# Antibody Fv mutants against the antitoxin HipB

The target was the antitoxin HipB from Eubacteriales.

Target sequence: MTLENALAVTLKNRRIKCGLSQEDLARKCNIDRTYISMIECQKRNPTLNIIFKICKSLDIKTSDFILNIEKAMEDS

Starting Fv, with heavy (HC) and light (LC) chains each numbered sequentially: VH: EVQLVESGGGLVQPGGSLRLSCAASGFTFSSSRMHWVRQAPGKGLEWVSAIGSKYGRIYYADSVKGRFTISRDNSKNTLYLQMNSLRAEDTAVYYCARNVKLKSGLQSAMGVWGQGTLVTVSS VL: DIQMTQSPSSLSASVGDRVTITCQASQDTTYPLNWYQQKPGKAPKLLIYDTSSLHTGVPSRFSGSGSGTDFTFTISSLQPEDIATYYCQQSDIDSSTFGQGTKVEIK

Backbone model:
């Protein structure tokens, strides 16, 4: 699993766990819905600032979010 | 053929310790997440612990945290469970199982199981 | 923690009957659900993964379906060799939970 893939699945999983559509998350973050969609489709590499903004809206520590990305990349 | 063989079960007194082993063959052990699952006599399945491959990240059920230690030796294709401070409620058949990633890449099933090893904790 | 509740706890049916087992999750995680068979004195076997996918070598009389919190496992025509206890299971990335099991017997 690539970093881009792991980021996409980790973001989607946490977003759905919070009960948010891509549009809901975009509104909550004040980010374009297309940008959220592109991250989840592996079409965009977000900046660290954007990741912190997303994690605030998802009520998760950024360090825990990054940990979940690493967990997703660990096994075949 | 994928095979998992548990060993190290036996009779132990409460407060005692026991180390279980699971010998793996027929697959790339070093890239697979591995699980321990137990079953008390006449009861259902209870997930106990898992260990990742690349970073060796470790996960425990609350019922065993602080008492059990999962580990792996990839050079020997062997999974271990060190069980300390054993209690009567730890009496069970202990199975090791190989992880199967589901389509999302985040959720798992247990695709291959060993035949189990019995641990009895009794005075 | 997700709790998994199976219904019924046990059942008896005749050879050829359609058997249905349900599994209810305590909350909607959007996660898929897996089903296992355990024959008396044997290790569990994976039957169904990703809610509806048959594991390798599993007969087509076994099927799974569902979404949200409600999942169903079906044996379309019960065979004598299907005497077993059946378990549902979900996981997140950190942990795994089994249902309490359903014992299936032949009348």

All structures and binding effects described here were predicted by computation, and none was measured.

## The interface around target Lys71 and Glu74

The first mutant was HC Y55I + HC Y59W. In the parent sequence, HC Tyr55 lay against target Glu74 and hydrogen-bonded to it through its backbone, while HC Tyr59 rested on target Lys71. Put simply, the pair was predicted to make the binder stick much less tightly, and it was dropped. No reliable binding pose emerged. Either change in side-chain shape could have spoiled the fit in this loop, CDR-H2.

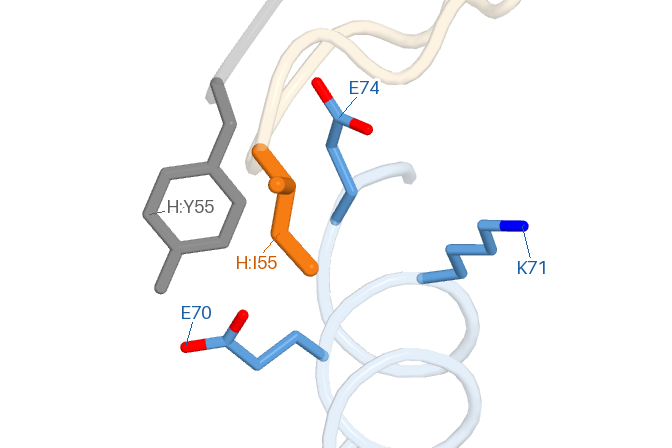
HC Y55I laid onto the parent pose near target Glu70, Lys71 and Glu74, with the old side chain in gray, the new one in orange and target residues in blue. Each close-up shows one of several predicted models, with close polar atoms joined by dashes; only those that persist from model to model count as bonds in the text.

LC D94Y replaced a CDR-L3 aspartate that formed a salt bridge with target Lys71. Predicted binding under this mutation was severely impaired, and the parent was kept. The mutant could not be placed on the target with confidence. Tyrosine is bulkier and uncharged, so the likely cost was the loss of a charge partner for the lysine.

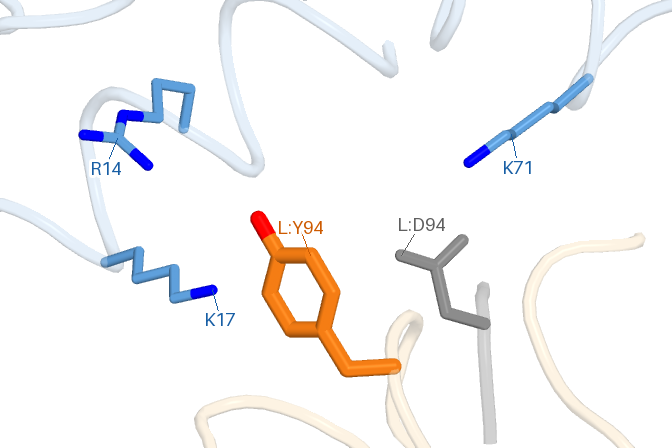
LC D94Y laid onto the parent pose, with target Arg14, Lys17 and Lys71.

HC Y55R put a positive charge in place of the ring lying on target Glu74. The prediction flagged it as probably far looser than the parent sequence, and it was discarded. No dependable pose was found. Although arginine might seem to suit a glutamate, charge apparently could not substitute for the flat surface of tyrosine.

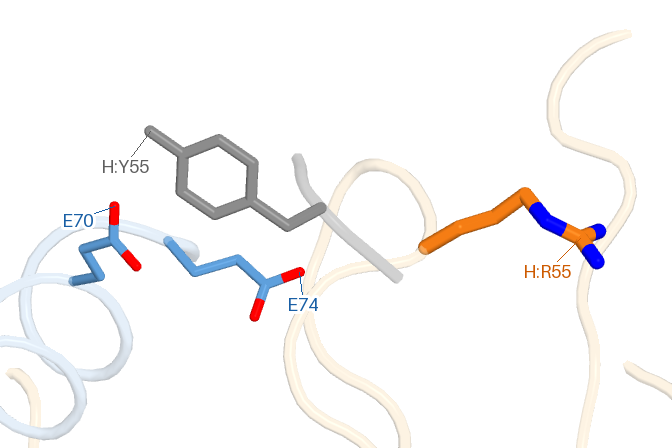
HC Y55R laid onto the parent pose, with target Glu70 and Glu74.

HC Y59Q altered only the tyrosine resting on target Lys71. The change seemed to hurt predicted binding badly and was not kept. The model settled on no clear pose. An aromatic ring can cover the hydrocarbon stem of a lysine, which a flexible, polar glutamine probably did less well. Tryptophan had been tried here only alongside another mutation, so the need for tyrosine specifically remained open.

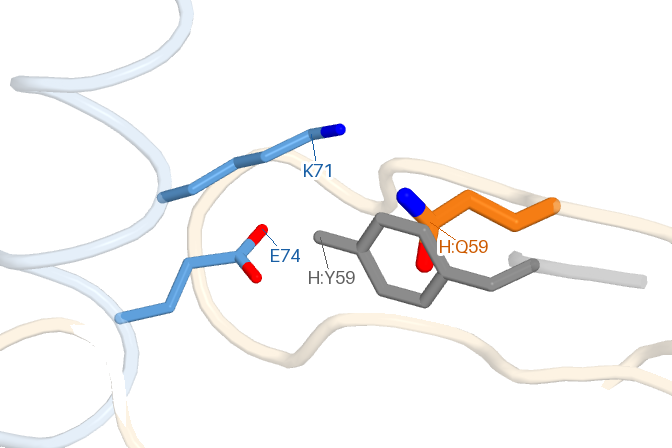
HC Y59Q, with target Lys71 and Glu74.

HC Y55N exchanged the ring on target Glu74 for a short amide. In this mutant, the binder's modelled hold on the target was much weaker, and the parent stood. Its placement was again uncertain. Asparagine can form hydrogen bonds but offers little surface, consistent with a need for packing at this position.

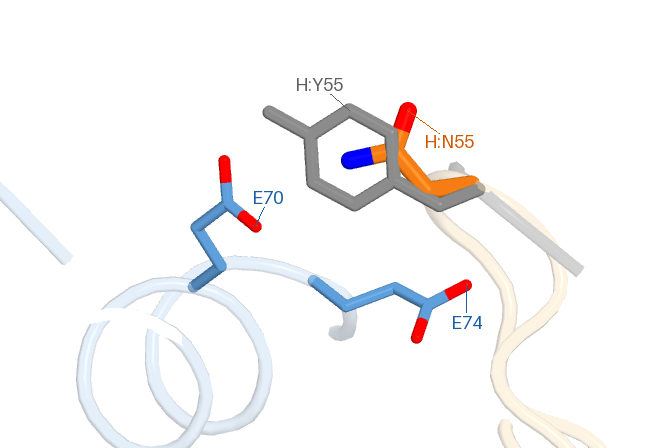
HC Y55N laid onto the parent pose, with target Glu70 and Glu74.

HC S53N + HC G56I changed two small CDR-H2 residues. HC Ser53 hydrogen-bonded to target Glu74 and Asp75 through both backbone and side chain, and the backbone of HC Gly56 bonded to Glu74. With this pair, the predicted association deteriorated sharply, and both mutations were dropped. No credible complex was obtained. Larger side chains may have crowded or reshaped a turn whose backbone cradled the glutamate, although their separate effects were unknown.

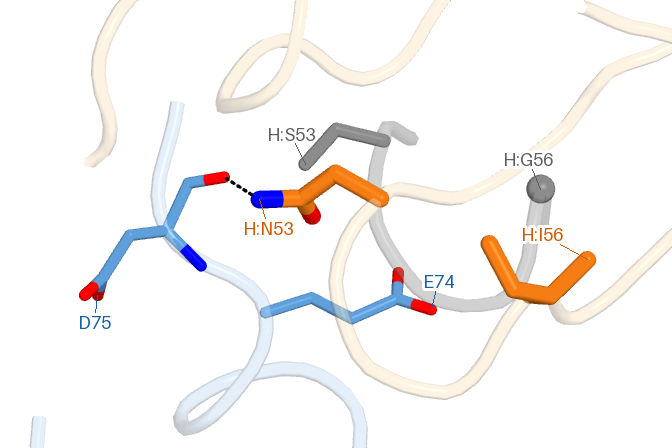
HC S53N + HC G56I, with target Glu74 and Asp75.

HC Y55S kept a hydroxyl but removed the ring that contacted target Glu74. Put simply, it was expected to make the binder stick far less tightly, and it was not adopted. The pose was unresolved. Arginine, asparagine and serine could all in principle have supplied the backbone hydrogen bond, so their shared result pointed to the tyrosine side chain itself.

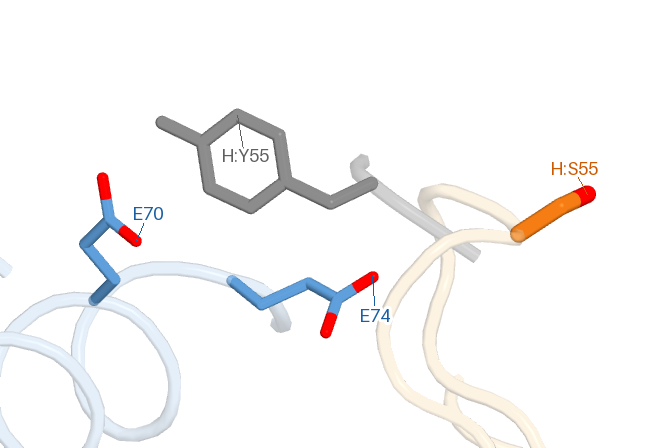
HC Y55S laid onto the parent pose, with target Glu70 and Glu74.

## The target's C-terminal tail and flanking contacts

HC S53Y + LC Y31L replaced the serine bonded to target Glu74 and Asp75, along with a CDR-L1 tyrosine that only grazed target Asn13. Computed binding under the pair was greatly impaired, leaving the parent in place. No trustworthy pose resulted. A ring in the serine's close-fitting site was the more obvious suspect, but neither mutation was tested alone.

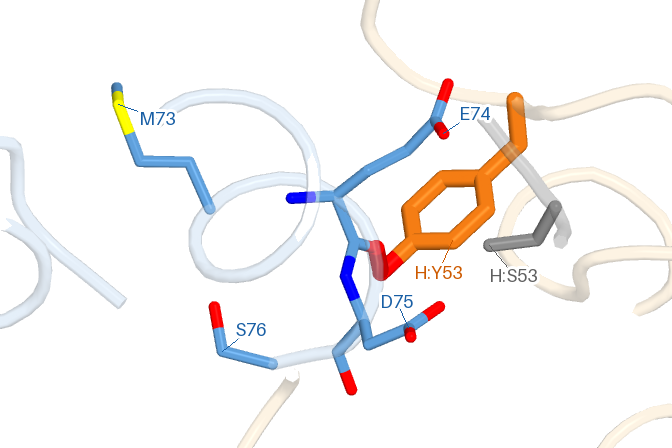
HC S53Y, with target Met73, Glu74, Asp75 and Ser76.

HC R33K changed a CDR-H1 arginine that lay against target Asp75 and formed a salt bridge with it. The prediction marked this mutant as probably indistinguishable from the parent sequence, so arginine was retained. The lysine still packed against Asp75, with a backbone hydrogen bond appearing in place of the salt bridge. A long, basic side chain seemed sufficient here, even without that exact ion pair.

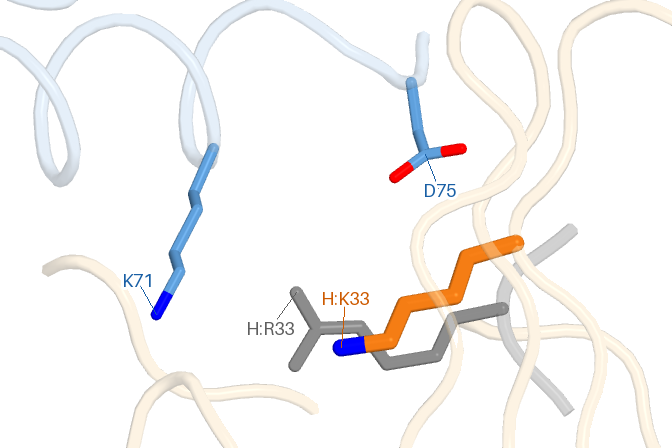
HC R33K, with target Lys71 and Asp75.

HC S31T + LC D94F combined mutations on both chains. HC Ser31 shared a backbone-to-backbone hydrogen bond with target Ser76, and LC Asp94 paired with target Lys71. The combined change seemed to hurt considerably in the prediction and was set aside. No well-defined pose was produced. The earlier LC D94Y result suggested that losing the acidic residue could have been enough, while the threonine's effect remained unknown.

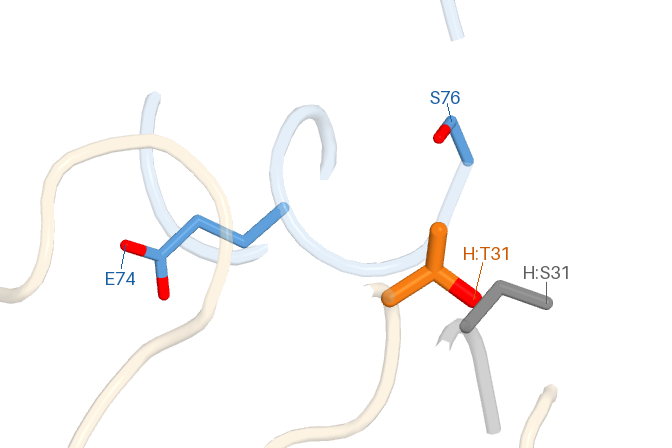
HC S31T, with target Glu74 and Ser76.

## Contacts with the target's two helical segments

HC L106W + LC T30V altered a CDR-H3 leucine that touched target Val9 and Asn13, and a CDR-L1 threonine with no consistent target contact. In this mutant, the binder's predicted hold on the target was stronger, and it became the parent sequence. The pose shifted, with HC Trp106 lying against target Met1 and Val9, and LC Val30 against target Lys12 and Asn13. LC Asp28 reached target Ile16, LC Tyr31 met target Val9, and the backbone of LC Thr29 bonded to target Asn13.

In exchange, HC Ser31, Ser53 and Lys101 lost hydrogen bonds to the backbone of target Ser76, Glu74 and Ala72, respectively. Broader nonpolar contact along the target's N-terminal helix probably outweighed these losses, although neither mutation could be credited individually.

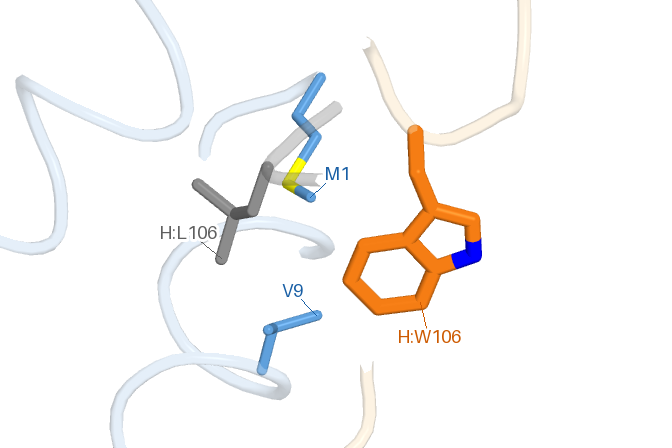
HC L106W, with the earlier binder laid onto the new pose beside target Met1 and Val9.

HC R57Y replaced a CDR-H2 arginine that formed a salt bridge with target Glu70, lay against target Lys71 and Glu74, and bonded to Glu74 through its backbone. With this mutation, the modelled association improved greatly, and the mutant became the next parent. The tyrosine kept the Lys71 and Glu74 contacts, traded the salt bridge for a hydrogen bond to Glu70, and also packed against Glu70 and target Leu67. Elsewhere, HC Tyr55 came to touch Glu70, and HC Gln107 bonded to the backbone of target Ala72. The ring probably covered the leucine and the stems of the charged residues better than arginine had, while still offering Glu70 a polar partner.

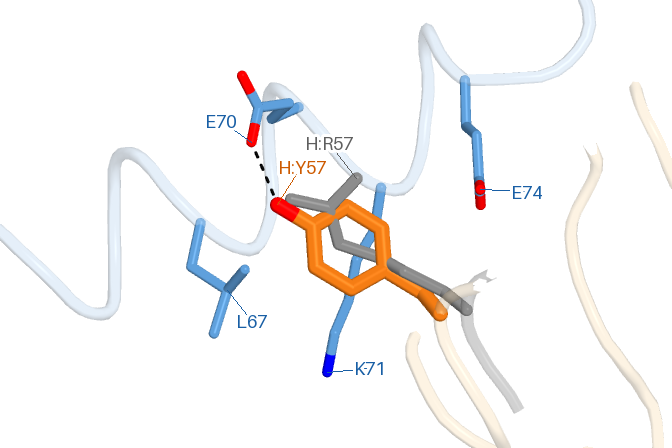
HC R57Y, with target Leu67, Glu70, Lys71 and Glu74.

LC D28W enlarged the CDR-L1 residue touching target Ile16. Put simply, it was predicted to make the binder stick less tightly, and the aspartate was kept. The tryptophan contacted both Ile16 and target Lys12. However, HC Trp106 lost target Val9, and HC Gln107 lost target Ala72 and Asp75. Extra bulk at this edge may have eased CDR-H3 away from the target, offsetting the local gain.

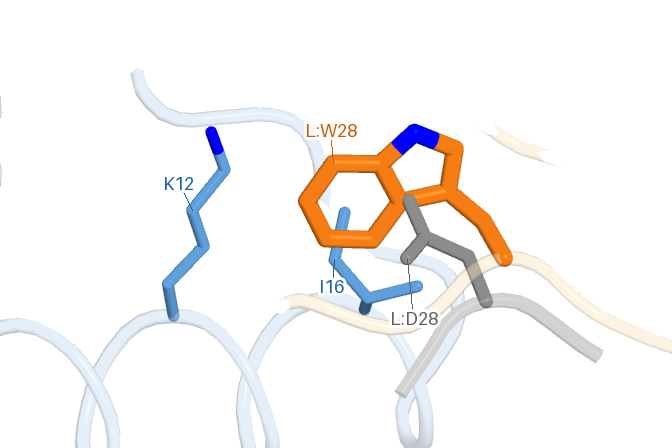
LC D28W, with target Lys12 and Ile16.

HC G52N + LC D28L changed a CDR-H2 glycine that only brushed target Glu74 and Asp75, together with the aspartate on target Ile16. Predicted binding under the pair was heavily impaired, and neither was carried forward. LC Leu28 still touched Ile16, and HC Asn52 pressed against Glu74. HC Lys54 gained contact with Asp75, and HC Asn99 and Leu102 formed hydrogen bonds with target Ser76. However, HC Arg33 lost its packing and salt bridge with Asp75, and HC Ser53 lost its backbone bond to that residue. The added side chain at HC position 52 may have displaced the target's tail, but the leucine could also have contributed.

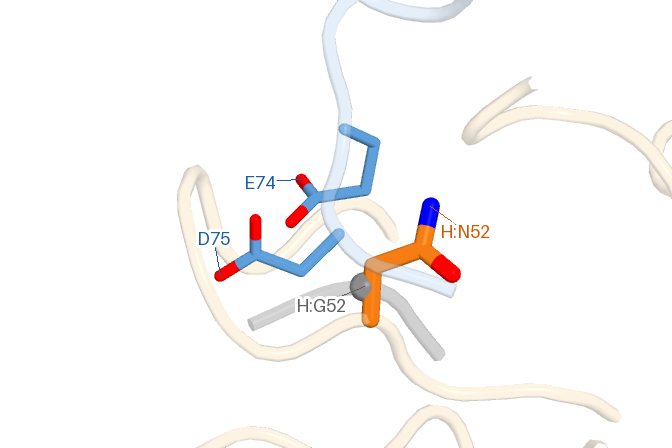
HC G52N, with target Glu74 and Asp75.

HC Y57D removed the ring spanning target Leu67, Glu70, Lys71 and Glu74. The prediction flagged it as probably far looser than the parent sequence, and tyrosine stayed. No convincing pose remained. Aspartate was likely too short to cover this surface and, unlike arginine or tyrosine, brought a negative charge close to the glutamates.

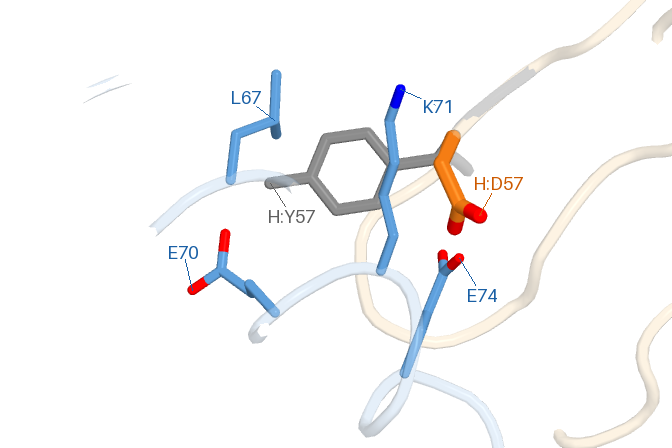
HC Y57D laid onto the parent pose, with target Leu67, Glu70, Lys71 and Glu74.

## The interface as a whole

The best design carried HC R57Y + HC L106W + LC T30V. It had a confidently modelled interface and was predicted to bind far better than the starting Fv.

Final sequence: VH: EVQLVESGGGLVQPGGSLRLSCAASGFTFSSSRMHWVRQAPGKGLEWVSAIGSKYGYIYYADSVKGRFTISRDNSKNTLYLQMNSLRAEDTAVYYCARNVKLKSGWQSAMGVWGQGTLVTVSS VL: DIQMTQSPSSLSASVGDRVTITCQASQDTVYPLNWYQQKPGKAPKLLIYDTSSLHTGVPSRFSGSGSGTDFTFTISSLQPEDIATYYCQQSDIDSSTFGQGTKVEIK

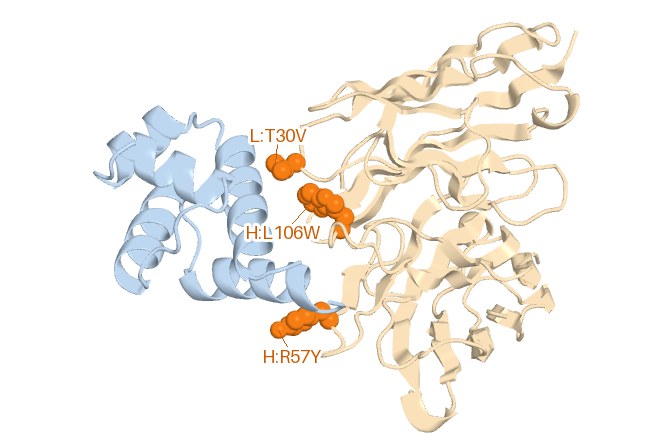
The final complex, with the target in pale blue, the binder in pale orange and side chains differing from the start as orange spheres.

The predictions favored tyrosines at HC 55, 57 and 59, covering the target helix from Leu67 to Glu74, with HC Tyr57 giving the clearest gain. They also favored an acidic LC Asp94 opposite target Lys71 and a long, basic residue at HC 33 beside target Asp75. Small residues at HC 52, 53 and 56 appeared to suit the turn around target Glu74, although these were changed only in double mutants. On the target's N-terminal side, the favored combination was nonpolar HC Trp106 and LC Val30, together covering Met1, Val9, Lys12 and Asn13.

The predictions argued against exchanging the CDR-H2 tyrosines for nonaromatic side chains, placing an aromatic residue at LC 94, crowding the CDR-H2 turn or adding bulk at LC 28.